The target was an ABM domain-containing protein from Gammaproteobacteria.

Target sequence: MNQTNTVFEILKWKSKSEVSDEQMISAVNVMVADLTTLQGFLNQTLYKDSNGFWVDVYYWETEQNAHDSNGAMADKASFKDLMGLTRA

Starting nanobody, numbered sequentially along the chain: QVQLQESGGGSVQAGGSLRLSCVASGSTSNIYLTDWYRQAPGKQRELVAGIFNNGAIFYGDFVKGRFTISRDNAKNTVYLQMDSLKPEDTAVYYCAAALKTGGIIDFGYWGHGTQVTVSS

Backbone model:
């Protein structure tokens, strides 16, 4: 029996040197608040690994929900602000 | 792994236009997102525009309809058409990419930058 019905995306980045951990966590949390309004969003977990990379795991009901989020978030200030912080 | 090379920068008068190109080589089928950033001396790098592999497009707030991102998949090239240029658009413009490999989306790929100078 295949019981996996949750799709997840793993995003990995190293922040700019001037971005503190607190600033990164805050920006991710603001974006996640907007994601909670989208169809199929389930959960998110943010990690920072021992090499200084951020690893952000997003959980969705379907792959299509995850793909559709790109267009749905495109105009959100939260998404754009986070993009500006994630490019090292 | 991808390599990104920007071109099309230069000097123009305010009100003018330029088209930047970002040519990708290497593992180009894995590109999930191609985006543009700019950085003026002494300022933080800021988002200009991006295009996802599924065609979704986003713009930085300062763009206000003046710039248009587009893609030619046959040439592995993403374009940034910049119209109605202002002196404050003067910056080095960088192309960046995120690649999706084995379920992981890695945001670590950058081009070398191309200078845009807009004089009043």
């Amino acid at each position: 029996m295949n019981q996996t019905n949750t799709v997840f995306e793993i995003l990995k980045w190293k922040s700019k040197s001037e971005v503190s951990d607190e600033q990164m966590i805050s920006a991710v949390n603001v974006m996640v608040a907007d994601l909670t309004t989208l169809q199929g969003f389930l959960n998110q977990t943010l990690y920072k690994d021992s090499n200084g990379f951020w690893v952000d795991v997003y959980y969705w009901e379907t792959e299509q929900n995850a793909h559709d989020s790109n267009g749905a978030m495109a105009d959100k200030a939260s998404f754009k602000d986070l993009m500006g912080l994630t490019r090292a | 792994q991808v390599q990104l090379q920007e071109s099309g920068g230069g000097s123009v008068q305010a009100g003018g236009s330029l088209r930047l190109s970002c040519v990708a080589s290497g593992s180009t089928s894995n590109i999930y997102l191609t985006d543009w950033y700019r950085q003026a001396p002494g300022k933080q790098r800021e988002l200009v525009a991006g295009i996802f592999n599924n065609g979704a497009i986003f713009y930085g707030d300062f763009v206000k309809g003046r710039f248009t991102i587009s893609r030619d998949n046959a040439k592995n090239t993403v374009y940034l058409q910049m119209d109605s240029l202002k002196p404050e658009d003067t910056a080095v413009y960088y192309c960046a990419a995120a690649l999706k490999t084995g379920g992981i989306i890695d945001f670590g790929y950058w081009g070398h930058g191309t200078q845009v100078t807009v004089s009043s």

All structures and effects on binding described here were computed predictions, not measurements.

## Candidate 1: L33I, F52L and F107Y

What L33I, F52L and F107Y did, basically, was sharply reduce predicted binding relative to the starting design, our initial reference. The binder's Leu33, in CDR1, had only grazed the target's Met83 and Arg87, while Phe52, in CDR2, had packed against the target's helical Asn70 and Phe79. Phe107, in CDR3, had rested on the target's Leu11, Met83 and Arg87, with its backbone hydrogen-bonded to Lys12 and Arg87. The variant had no reliable pose, and no single edit could be blamed.

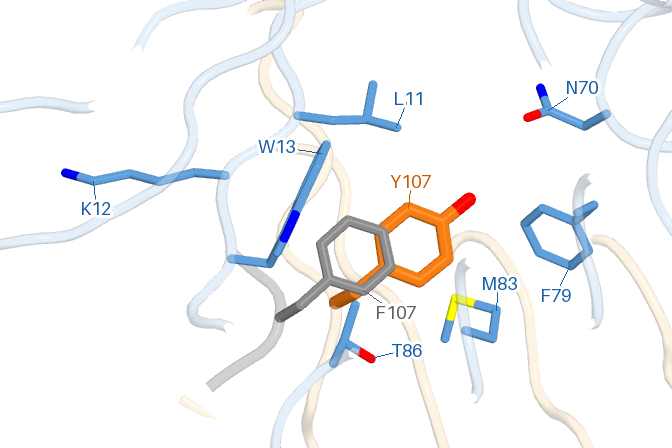
F107Y near the target's Leu11, Trp13 and Met83, with the old side chain gray, the new one orange and target residues blue. Each close-up shows one of several predicted models, with close polar atoms joined by dashes; the text follows the consensus of the predictions, so the two can differ.

## Candidate 2: K100R

For the K100R variant, the interface was predicted to bind about as well as before. The binder's Lys100, in CDR3, had made no consistent contact, whereas arginine formed a salt bridge with Glu9 on a target strand. Such a pair may barely repay the cost of shedding water and restraining a long side chain. The reference stayed.

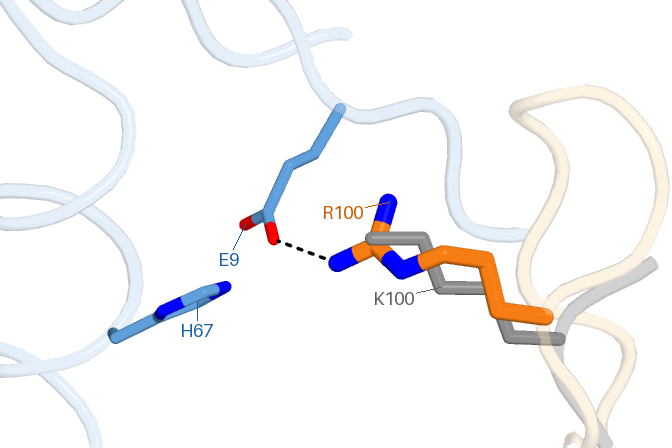
K100R with the target's Glu9 and His67.

## Candidate 3: Y32H

For Y32H, predicted binding was much lower, and the edit was dropped. The binder's Tyr32, in CDR1, had hydrogen-bonded to the target's Asn70, which the shorter histidine only brushed. A new backbone hydrogen bond between the binder's Gly103 and the target's Ile10 did not compensate. Histidine can make hydrogen bonds too, so reach and geometry probably mattered.

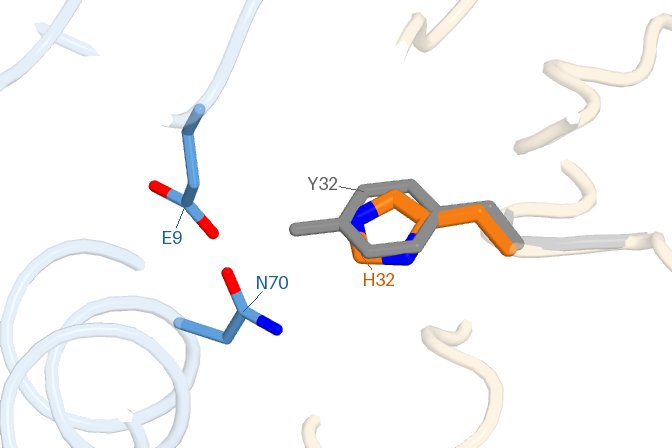
Y32H with the target's Asn70 and Glu9.

## Candidate 4: G108W

Owing to G108W, the modelled complex weakened greatly, and the reference was retained. The binder's Gly108, in CDR3, had lain in marginal contact with the target's Arg87. With tryptophan there, the binder could not be placed with confidence. The bulky indole may have crowded the interface or disturbed the loop.

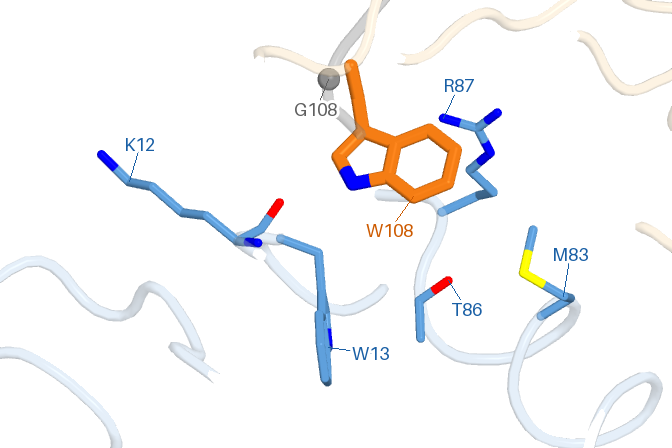
G108W laid onto the earlier design's pose, near the target's Trp13, Thr86 and Arg87.

## Candidate 5: F52Y

In our computational screen, F52Y was predicted to weaken binding severely, so it was set aside. The binder's Phe52 had packed on the target's Asn70 and Phe79, and the tyrosine variant found no dependable pose. Since the only addition was a hydroxyl, I suspected that this site had little room for it, or no suitable hydrogen-bonding partner.

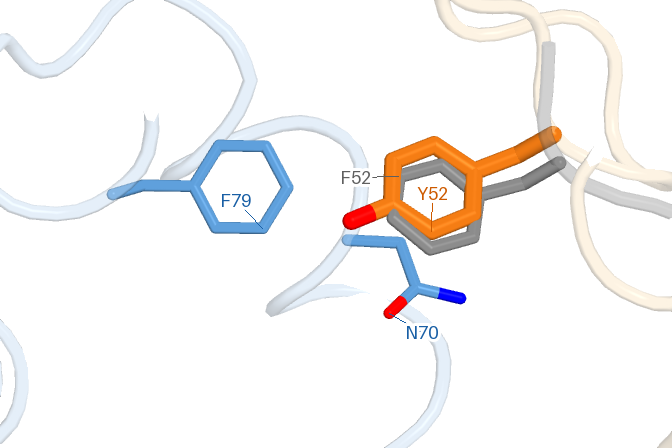
F52Y with the target's Asn70 and Phe79.

## Candidate 6: I105Y

Once I105Y was introduced, the binder was predicted to hold the target far more loosely. The binder's Ile105, in CDR3, had paired backbone to backbone with the target's Ile10 and Lys12, like an added β-strand, while its side chain packed on Leu11. Tyrosine left the pose uncertain, perhaps because its ring could not fit where the compact, branched isoleucine had. The edit was discarded.

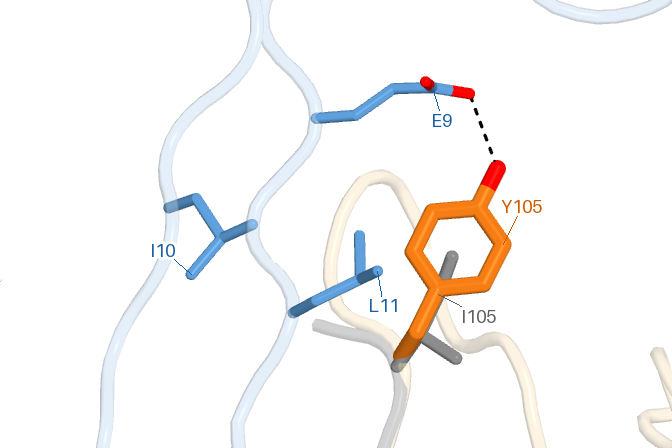
I105Y beside the target's Glu9, Ile10 and Leu11.

## Candidate 7: F52S

What F52S did, basically, was cut predicted binding drastically, leaving the reference in place. Serine removed the binder's ring that had lain against the target's Asn70 and Phe79, and no trustworthy pose emerged. A small polar side chain presumably left that surface uncovered. Taken with F52Y, this suggested a need for both the right size and a nonpolar tip.

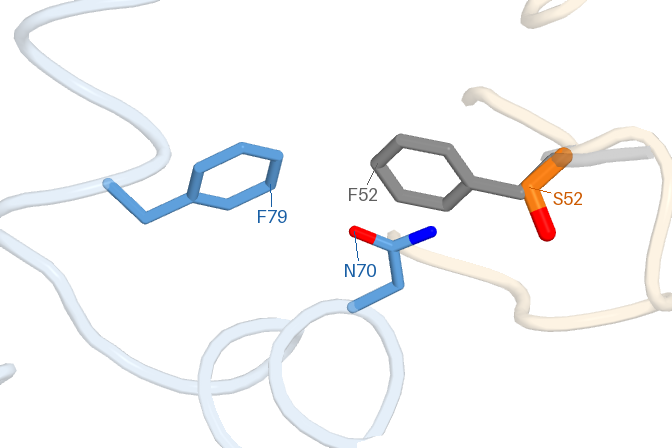
F52S laid onto the earlier design's pose, with the target's Asn70 and Phe79.

## Candidate 8: Y32S, L33F and I105L

For the variant with Y32S, L33F and I105L, the modelled interface bound far worse, and none was kept. The edits removed the binder's tyrosine that bonded to the target's Asn70, enlarged its neighbour near the target's Met83 and Arg87, and reshaped the side chain on the target's Leu11. Without a credible pose or separate variants, their contributions could not be untangled.

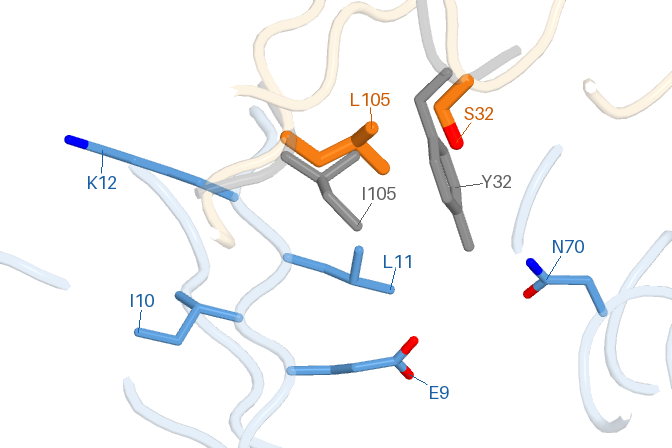
I105L and Y32S with the target's Ile10, Leu11, Lys12 and Asn70.

## Candidate 9: A56P

For A56P, predicted binding was higher, and this became the reference. The binder's Ala56, in CDR2, had packed on the target's Asn70, and proline extended that contact to Gly71. The binder's Asn54 also gained a hydrogen bond to the target's Asn70. Glycine leaves a helix surface open to close approach, which likely suited the proline ring, and proline may also have stiffened CDR2 in a useful shape.

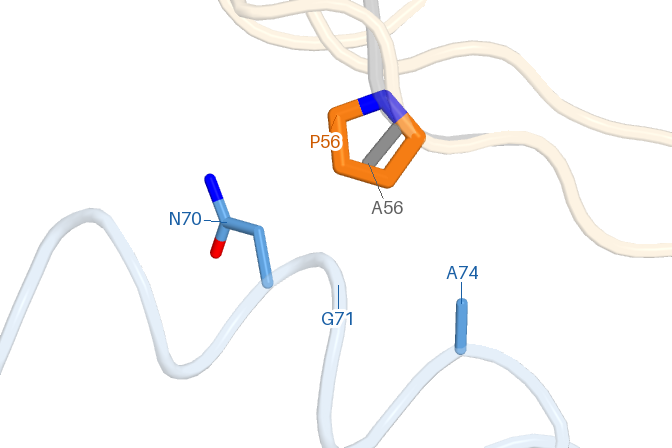
A56P with the target's Asn70, Gly71 and Ala74.

## Candidate 10: Y32G

Owing to Y32G, the complex was predicted to weaken markedly against the Pro56 reference, which stood. Glycine removed the binder's side chain that had hydrogen-bonded to the target's Asn70, and the pose became unreliable. Added flexibility in CDR1 may have contributed, but the loss with histidine suggested that tyrosine itself mattered.

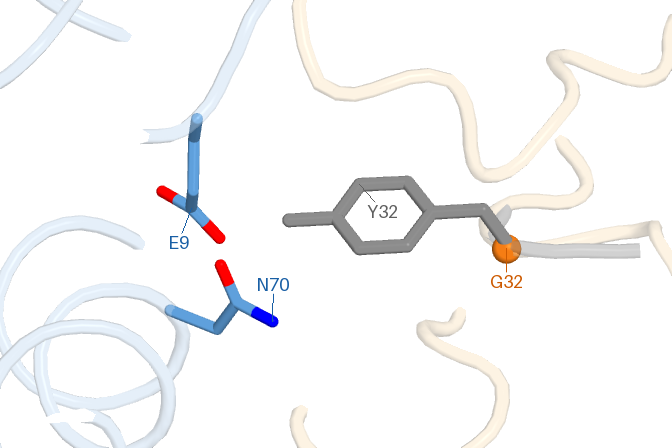
Y32G laid onto the earlier design's pose, with the target's Asn70 and Glu9.

## Candidate 11: N54S

Our computational screen predicted that N54S would leave binding essentially unchanged, and asparagine stayed. The binder's Asn54, in CDR2, had hydrogen-bonded to the target's Asn70 and to the backbone of His67. Serine gave up both bonds and only skimmed Asn70. Those bonds were apparently worth little overall, perhaps because water could replace them.

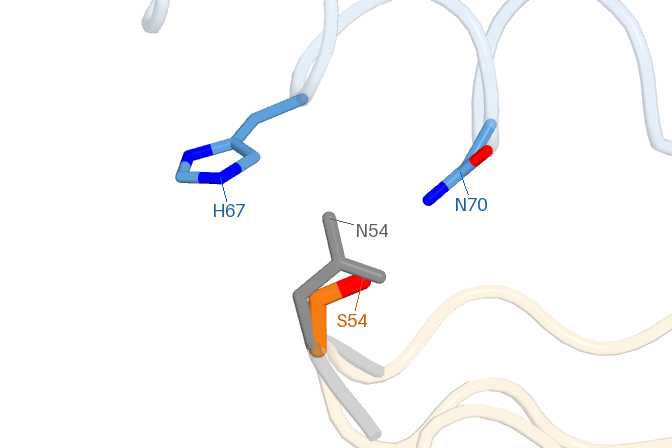
N54S with the target's His67 and Asn70.

## Candidate 12: Y59R

With Y59R in place, the binder was predicted to hold the target much as before. Position 59, in the binder's CDR2, hydrogen-bonded to the target's Lys80 through its backbone, which arginine did just as tyrosine had. That likely explained the tolerance. The binder's framework Tyr37 gained a hydrogen bond to the target's Met83 backbone without evident benefit, and the reference was unchanged.

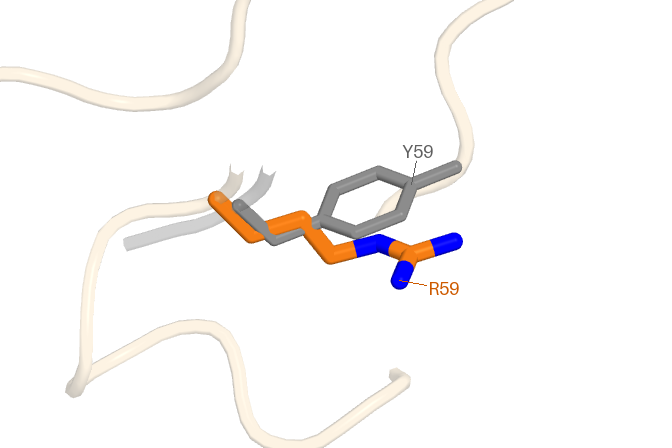
Y59R, with no target residue close enough to be drawn.

## Candidate 13: G108D

What G108D did, basically, was boost predicted binding, and it joined A56P in the reference. Where the binder's glycine had scarcely reached the target's Arg87, aspartate packed on Trp13 and Lys14, hydrogen-bonded to the Lys14 backbone and formed a salt bridge with Lys16 in the adjoining loop. Unlike tryptophan, a short acidic side chain seemed to suit both the space and the positive charge there.

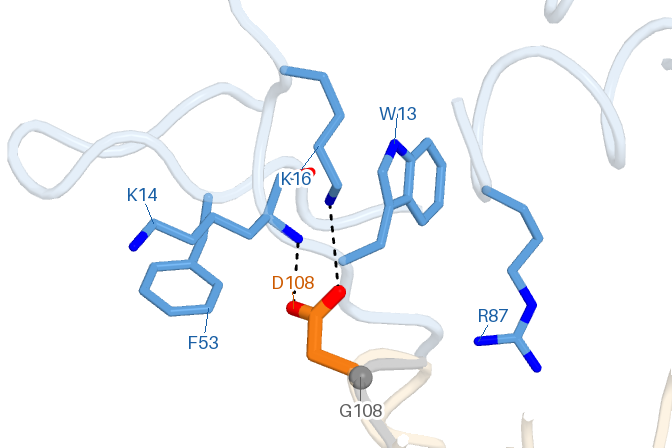
G108D with the target's Trp13, Lys14, Lys16 and Arg87.

## Candidate 14: F52Y

For the F52Y variant of this newer reference, the interface was predicted to bind far worse, and phenylalanine stayed. This time the binder's Tyr52 packed on the target's Asn70 and Phe79, as Phe52 had, but the overall pose shifted. Accommodating the hydroxyl may have pushed the binder out of its preferred position.

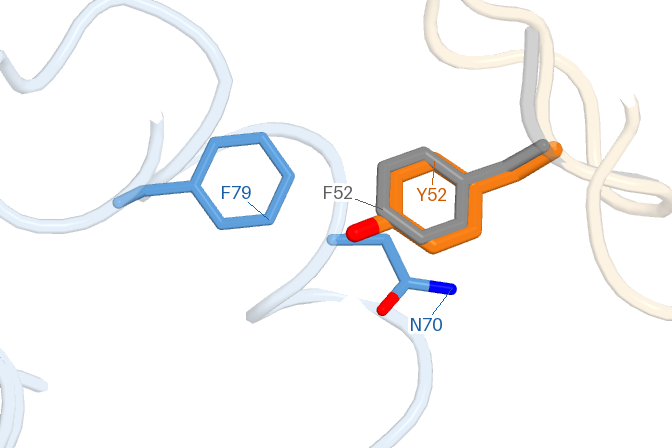
F52Y in the newer background, with the target's Asn70 and Phe79.

## Candidate 15: I105L

For I105L, computed binding was far lower, so the edit was rejected. The binder's leucine kept isoleucine's backbone bonds to the target's Ile10 and Lys12 and its packing on Leu11. The binder even gained a salt bridge from Lys100 to the target's Glu9 and a backbone bond from Gly103 to the target's Ile10. The contacts therefore did not explain the loss. Isoleucine's β-branching favors an extended backbone, which might matter here, as neither leucine nor tyrosine has it.

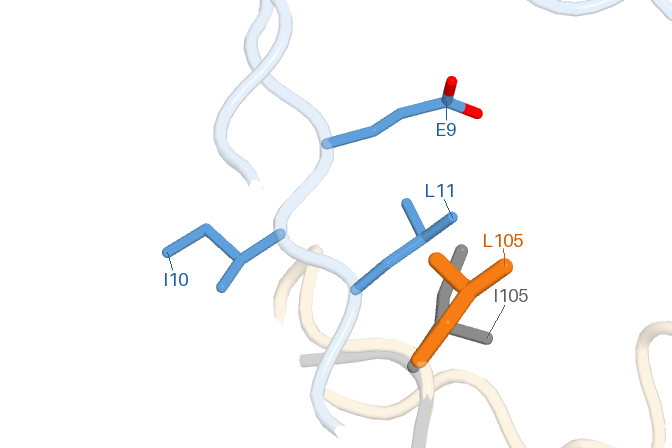
I105L beside the target's Glu9, Ile10 and Leu11.

## Candidate 16: K100R, G103N and F107L

Owing to K100R, G103N and F107L together, the modelled complex strengthened, and all three CDR3 edits entered the reference. Arg100 packed and formed a salt bridge with the target's Glu9, which lysine had not steadily reached. Asn103 packed on the target's Phe8 and paired backbones with Ile10, which glycine had only brushed. Leu107 kept phenylalanine's backbone bonds and its packing on the target's Leu11 and Met83, but traded packing on Arg87 for Trp13 and Thr86.

Longer strand pairing and a better-fitting hydrophobic side chain were both plausible causes. K100R alone had been neutral in the starting design, and the other edits were never isolated, so the credit belonged to the set.

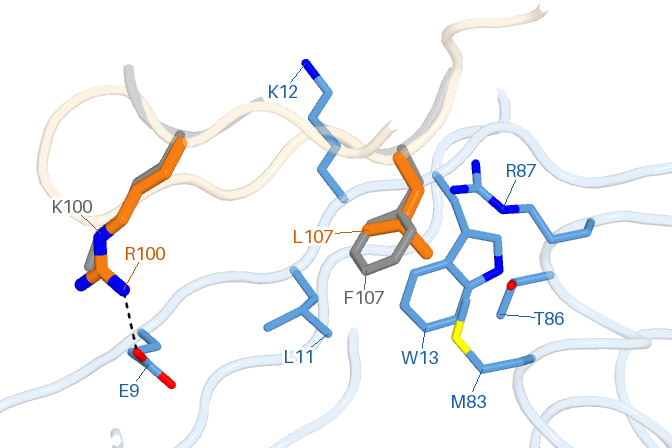
F107L and K100R with the target's Glu9, Leu11, Trp13, Met83 and Thr86.

## Candidate 17: Y32W, I57P and F58P

In our computational screen, Y32W, I57P and F58P were predicted to weaken binding greatly, and none was carried forward. The binder's Trp32 packed on the target's Asn70 without tyrosine's hydrogen bond. In CDR2, Ile57 had grazed the target's Ala74 and Asp75, and Phe58 had packed on Ala74 and Phe79, but neither proline made lasting contact.

The binder's Tyr59 now reached the target's Ala74, but Phe52 lost the target's Phe79, and Asn54 lost both hydrogen bonds. Three consecutive prolines may have distorted CDR2, although the tryptophan's share remained unknown.

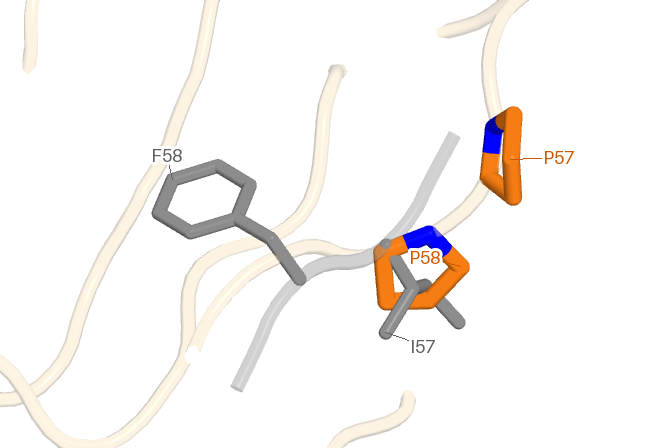
F58P and I57P, with the old binder laid onto the new pose and no target residue close enough to be drawn.

## What the target favored

The best design was candidate 16, carrying A56P, K100R, G103N, F107L and G108D. It had a confidently modelled interface and was predicted to bind far better than the starting nanobody.

Final sequence: QVQLQESGGGSVQAGGSLRLSCVASGSTSNIYLTDWYRQAPGKQRELVAGIFNNGPIFYGDFVKGRFTISRDNAKNTVYLQMDSLKPEDTAVYYCAAALRTGNIIDLDYWGHGTQVTVSS

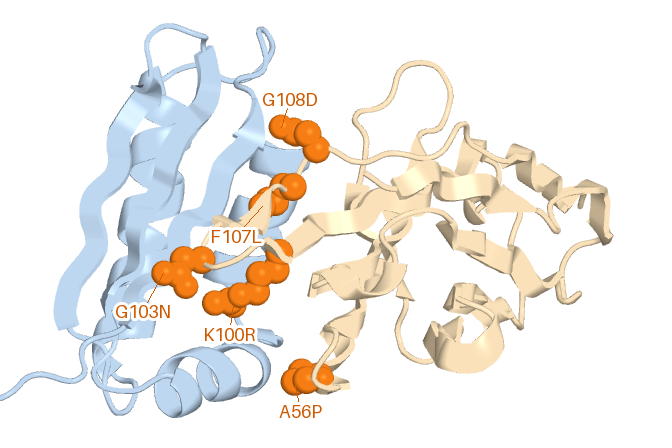
The final complex, with the target pale blue, the binder pale orange and side chains that differ from the start as orange spheres.

Along the target's strand from Phe8 to Lys14, the predictions favored a CDR3 that paired with the backbone, with isoleucine at binder position 105 and a short acid at 108 reaching the target's Lys16. The binder's Arg100, Asn103 and hydrophobic Leu107 were favored as a group.

On the helical surface around the target's Asn70, Gly71 and Phe79, they favored a hydrogen-bonding tyrosine at binder position 32, phenylalanine at 52 and proline at 56. Binder positions 54 and 59 each tolerated a substitution. The binder's Phe58 also packed on that surface, while its Asp35, Tyr37 and Trp110 engaged the target's Arg87, and its Leu47 and Asp61 engaged the target's Lys80, though none of these was tested alone.

The predictions argued against replacing the binder's Tyr32, Phe52 or Ile105, even conservatively, against tryptophan at 108 and, less certainly, against prolines at 57 and 58. Shape and position seemed to matter more than simply adding polar contacts.